Student: A tryptophan sits in a strand at the binding site of this target, a DUF1488 family protein from Pseudomonadota.

The target is: MDNYQLVTSPLCRFVTTGGRTVRLEIYRGPDTDWTLEAVDEFNNSTVWDDLFATDQAALDEALRTIRDEGIDSLIGPPSGVHNGSAA

The starting minibinder is: SLKIDIYVYDDGRVFIYIDADPDADVNDLKKIAKIFLDEKLKGYPPRLYTVYYYINGVLGIRYMTKKSR

Here is the predicted structure of the unmutated complex.
Amino acid sequence: MDNYQLVTSPLCRFVTTGGRTVRLEIYRGPDTDWTLEAVDEFNNSTVWDDLFATDQAALDEALRTIRDEGIDSLIGPPSGVHNGSAA
Amino acid sequence: SLKIDIYVYDDGRVFIYIDADPDADVNDLKKIAKIFLDEKLKGYPPRLYTVYYYINGVLGIRYMTKKSR
Repeated sequence: MDNYQLVTSPLCRFVTTGGRTVRLEIYRGPDTDWTLEAVDEFNNSTVWDDLFATDQAALDEALRTIRDEGIDSLIGPPSGVHNGSAA
Repeated sequence: SLKIDIYVYDDGRVFIYIDADPDADVNDLKKIAKIFLDEKLKGYPPRLYTVYYYINGVLGIRYMTKKSR
């Protein structure tokens, strides 16, 4: 069956602090560097513009963002606030 | 079958239209589309983009881009 070859890092995880949780998604295509994405509890995504040479570097940046900028910087509005949430 | 169309506008909006089989995993589709978007954006300035995913005609996922440091 035809499948695009998505590579998902085993470093994907949930991070919970200050009563907030984000899911870290770290993935790449077969010929690409790693994408870092954080998904909040409302299903809003934050995706870093830069790609990372290793999945560990992506995780390190996510953890740095949470420590230095706060997890709230990765939390978007509650479901549907921006018109266009999935119905 | 899988079809992905990507439109990038000068104001930083990006629209991604995905036509896929009804049982396809939406999270996988979004990730695949993101990888295709990275290739597309090589011809565009680095900036914060707002990306809208339409999966089989339905807005499925919205995300904001973020710069690493």

Tutor: Every structure and outcome here is computed, not measured. Each trial substitutes binder residues in the best design so far, called the reference.

Student: Trial 1 is S to K at position 68, a loop serine that hydrogen-bonds to target D50. Does it improve predicted binding, or is it a liability?

Tutor: Neither; it's neutral. The lysine finds no lasting partner, so that hydrogen bond seems dispensable.

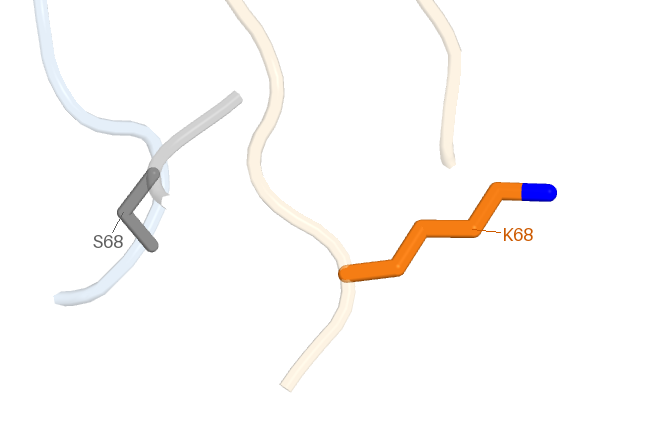
S to K at position 68, old side chain gray and new orange, with no target residue (blue in close-ups) near enough to draw. In every panel, a dashed line is a polar contact in that particular model; a bond that most other predictions lack is treated as absent in the text.

Student: Trial 2 pairs I to M at position 35 with S to Y at position 68. Helical I35 rests against target Y4, R28 and G29, and S68 against D50. Which way does predicted binding move?

Tutor: Sharply downward. No reliable pose emerges. Losing isoleucine's branched shape may matter, but the tyrosine could also be responsible.

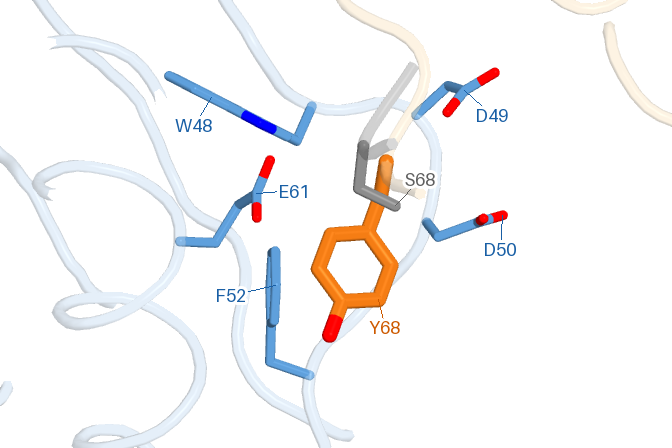
S to Y at position 68, with target W48, D50 and F52.

Student: Trial 3 is K to M at position 31. This helix lysine touches target L6 and Y27 and salt-bridges E25. Tighter, looser, or the same?

Tutor: The same, as modelled. Methionine lies against all three plus T8, so packing may offset the lost charge pair.

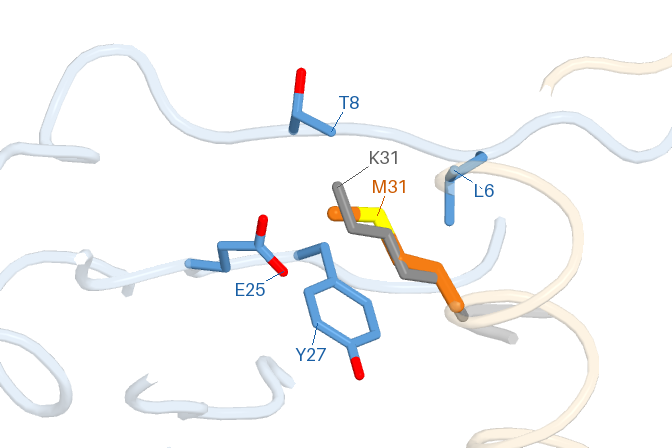
K to M at position 31, with target L6, T8, E25 and Y27.

Student: Trial 4 is M to W at position 64, a strand residue whose backbone pairs with target S45 and V47. True or false: this favors predicted binding.

Tutor: True, and it becomes the reference. Tryptophan keeps the pairing and reaches target N44 and G76, probably burying more surface.

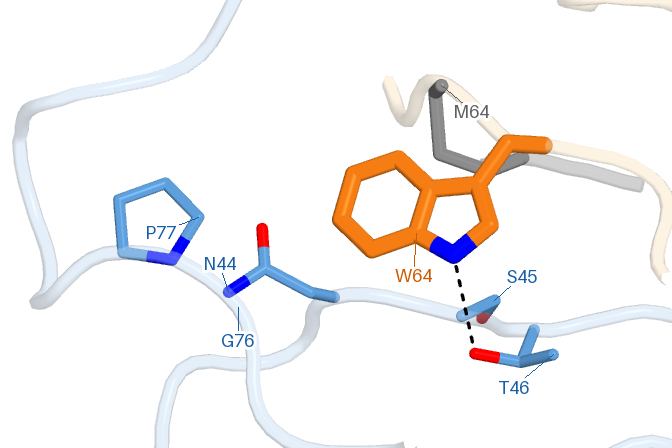
M to W at position 64, with target N44, S45 and G76.

Student: Trial 5 combines I to N at position 35 and R to Y at position 47. I35 contacts target Y4 and R28; binder R47 grazes target D49. Improvement or liability?

Tutor: A large predicted liability, with no dependable pose. Polar asparagine may suit isoleucine's packing site poorly, though neither substitution is tested alone.

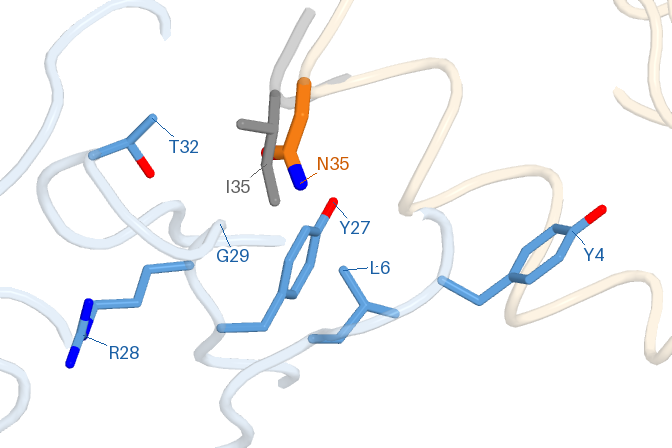
I to N at position 35, with target Y4, Y27 and R28.

Student: Trial 6 makes Y to I at position 63 and R to K at position 69. Y63 lies over target S45 and V47; R69 has no stable partner. Which direction does binding take?

Tutor: Downward, in the prediction. I63 keeps both contacts, and K69 brushes target E61 and R64. The binder's helix loses contacts with target T35 and Y4, which may explain the decline.

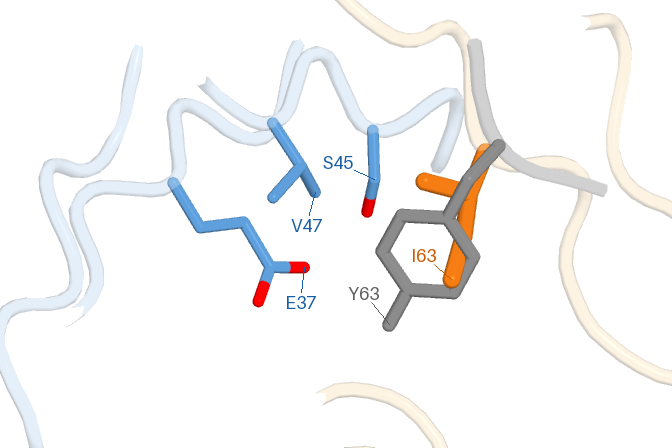
Y to I at position 63, with target E37, S45 and V47.

Student: Trial 7 is T to I at position 65, where the binder's strand meets target D49. Your verdict?

Tutor: Looser, as computed. Isoleucine only skims target V47, and binder K34 loses its hydrogen bond to target T35. A larger nonpolar group may fit poorly beside the aspartate.

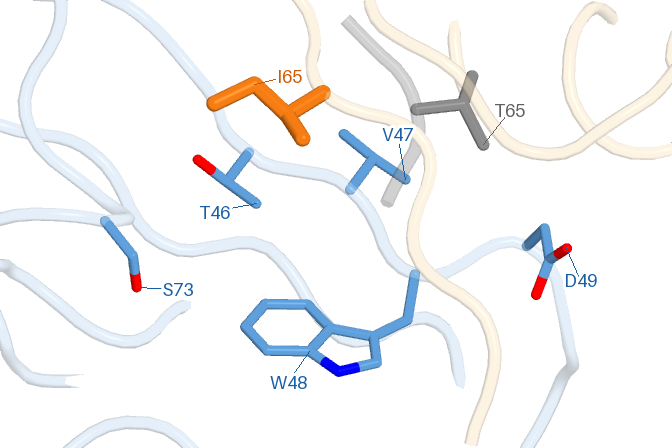
T to I at position 65, with target V47 and D49.

Student: Trial 8 joins D to L at position 38 with I to V at position 61. Helical D38 touches target L51, and I61 grazes target N43 and S45. True or false: binding should benefit.

Tutor: True, by a large predicted margin, and both carry forward. The pose shifts: L38 meets target V47, V61 meets target V81, and binder K34 salt-bridges target E37. Leucine plausibly suits that nonpolar surface better than a carboxylate, but the credit cannot be divided.

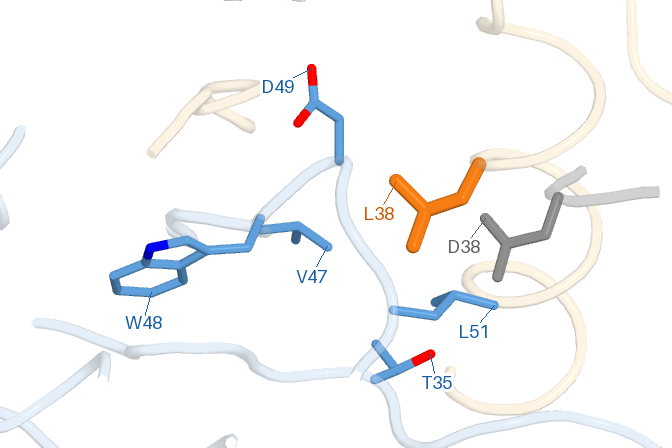
D to L at position 38, with target V47 and L51.

Student: Trial 9 has F to M at position 36 and Y to L at position 63. F36 contacts target M1 and Y4; Y63 now contacts target N44 and P77, its backbone paired with S45. Help or harm?

Tutor: Harm is predicted. L63 retains those contacts and adds target H82, while M36 holds none. Lost aromatic packing at 36 is the likelier cause.

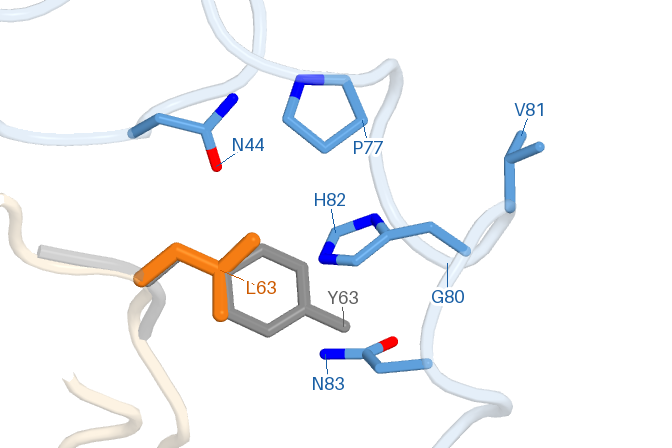
Y to L at position 63, with target N44, P77 and H82.

Student: Trial 10 takes that same tyrosine, Y to N at position 63, plus K to L at position 66, whose lysine salt-bridges target D49. Up or down?

Tutor: Predicted binding goes up, making this the reference. N63 hydrogen-bonds to target N44 and the V81 backbone, while L66 still touches D49. The amide's bonds may outweigh the lost salt bridge, though leucine could contribute too.

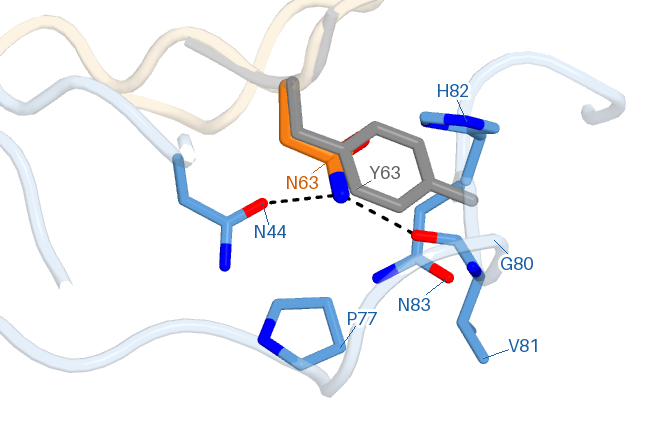
Y to N at position 63, with target N44 and V81.

Student: Trial 11 is D to G at position 28 with V to Q at position 61. The old residues touch target L6 and H82, respectively. Tighter, looser, or the same?

Tutor: Far looser, as modelled. G28 scarcely reaches L6, and Q61 only brushes target V81 and H82. Glycine may destabilize the helix, or glutamine may pack less well than compact valine.

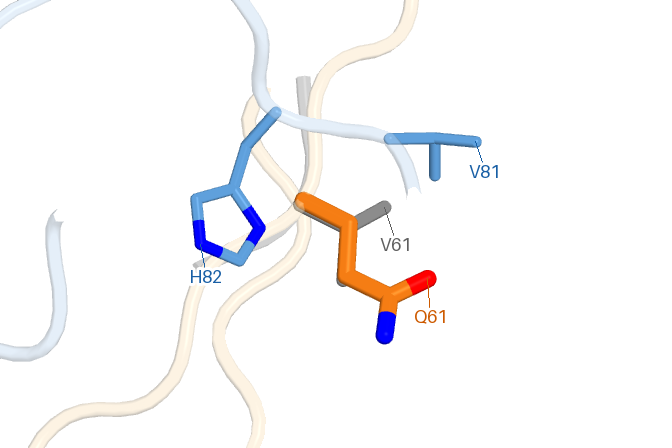
V to Q at position 61, with target V81 and H82.

Student: Trial 12 is W to M at position 64, where tryptophan now rests on target V47. True or false: predicted binding gains.

Tutor: True, and methionine is kept. It also rests on V47, so contacts don't explain the gain. Tryptophan's earlier advantage perhaps belonged to the earlier pose.

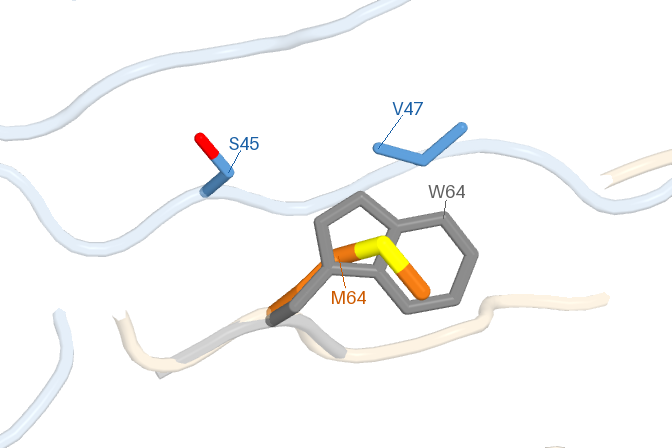
W to M at position 64, with target S45 and V47.

Student: Trial 13 is K to L at position 31, still against target L6 and Y27 and salt-bridged to E25. Benefit or liability?

Tutor: Neither is predicted. Leucine loses E25 but keeps the other two. As with methionine, hydrocarbon packing seems sufficient.

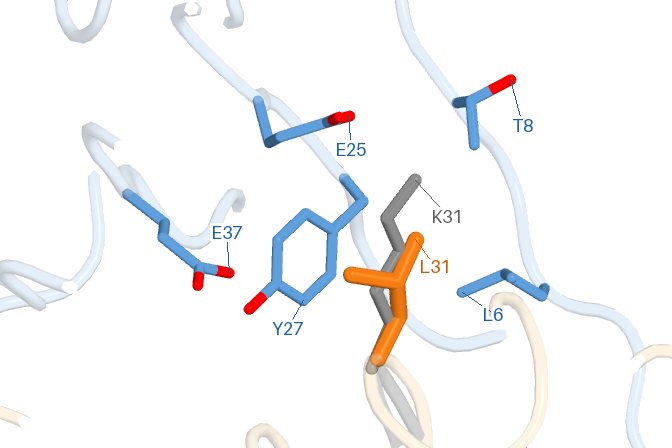
K to L at position 31, with target L6, E25 and Y27.

Student: Trial 14 combines G to Y at position 60 and T to V at position 65. G60 has no regular partner; binder T65 now pairs with the target backbone at S45 and V47. Does predicted binding move?

Tutor: Not appreciably. Y60 stays unengaged, while V65 keeps the pairing and touches target T46. Valine resembles threonine in shape, which may explain the tolerance; the larger isoleucine fares worse, though in a different pose.

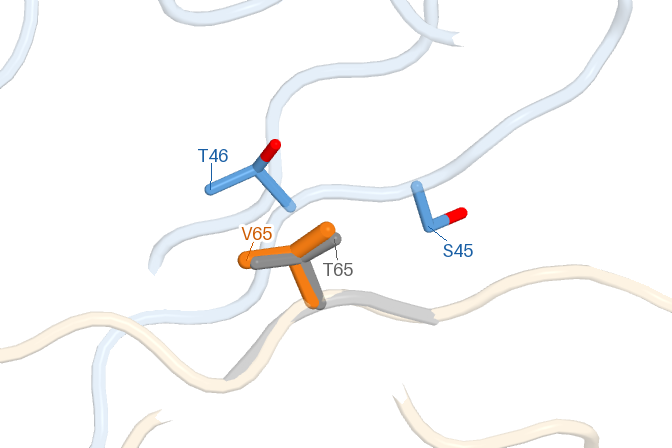
T to V at position 65, with target S45 and T46.

Student: Trial 15 makes Y to H at position 44 and G to Y at position 60. Neither old residue consistently contacts the target. Your verdict?

Tutor: The same predicted binding. H44 remains unengaged, and Y60 reaches target N83, a loop contact that apparently adds little.

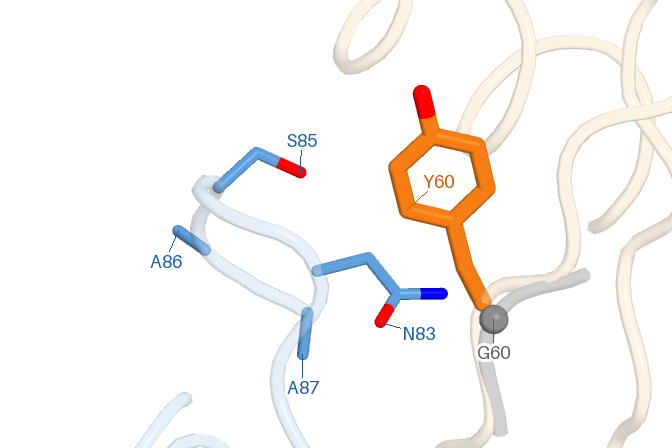
G to Y at position 60, with target N83, S85 and A86.

Student: Trial 16 is R to E at positions 62 and 69. R62 touches target N43; R69 touches target F52 and E61 and hydrogen-bonds to the L51 backbone. True or false: this favors binding.

Tutor: False; predicted binding is about unchanged. E62 makes only glancing contacts, and binder E69 keeps its packing despite the like charge of target E61. Neither positive charge seems essential.

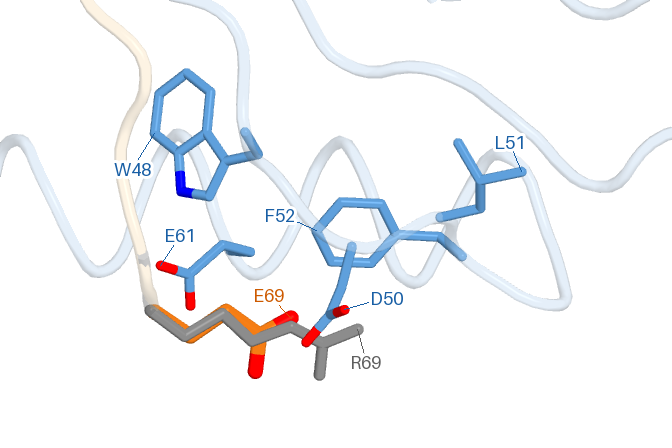
R to E at position 69, with target L51, F52 and E61.

Student: Trial 17 is M to L at position 64, whose methionine lies against target V47. Does it help or hurt?

Tutor: It is computed to be neutral. Leucine covers V47 too, suggesting that either medium-sized nonpolar side chain serves.

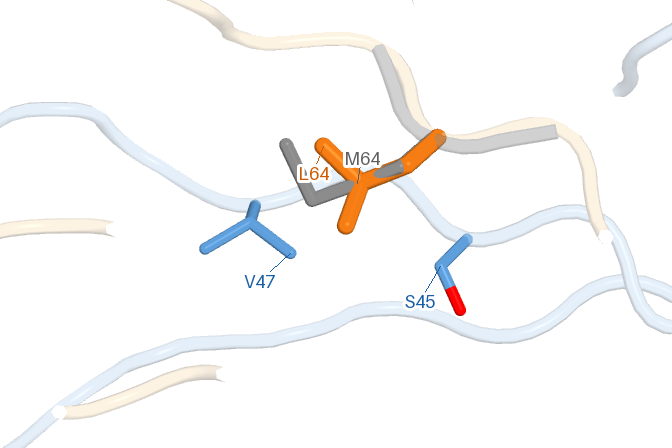
M to L at position 64, with target S45 and V47.

Student: Which design ranks best overall?

Tutor: The reference from trial 12, which differs from the start by L38, V61, N63 and L66. It ranks far above the start, with a confidently predicted interface.

Its sequence is: SLKIDIYVYDDGRVFIYIDADPDADVNDLKKIAKIFLLEKLKGYPPRLYTVYYYINGVLGVRNMTLKSR

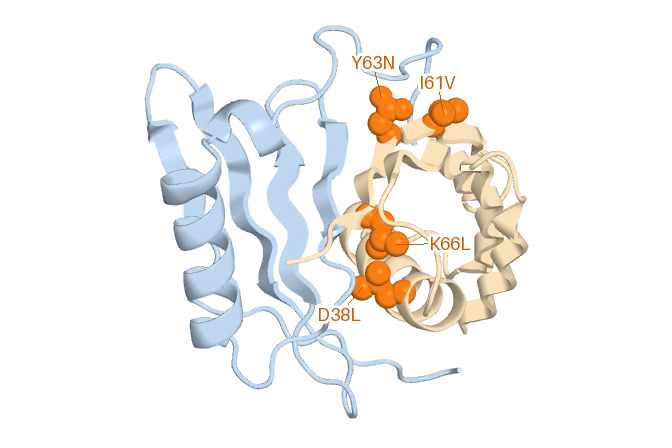
The final complex, target pale blue and binder pale orange, with side chains that differ from the start as orange spheres.

Student: What does this target want from a binder?

Tutor: The predictions favor a strand whose backbone, at positions 63, 65 and 67, pairs with target S45, V47 and D49. They favor nonpolar cover for V47, from leucine at 38 and methionine or leucine at 64, alongside compact valine at 61, hydrogen-bonding asparagine at 63 and leucine at 66. The evidence for 38, 61, 63 and 66 comes only from paired substitutions.

On the helix, they favor keeping I35 against target Y27 and R28, aromatic F36 against target M1 and Y4, and K34 beside target E37. Position 31 accepts lysine or a nonpolar chain, and 60, 62 and 69 tolerate some change. They argue against isoleucine at 65 in the earlier pose and, less certainly because the substitutions come in pairs, against replacing I35 or F36, or placing glycine at 28 or glutamine at 61.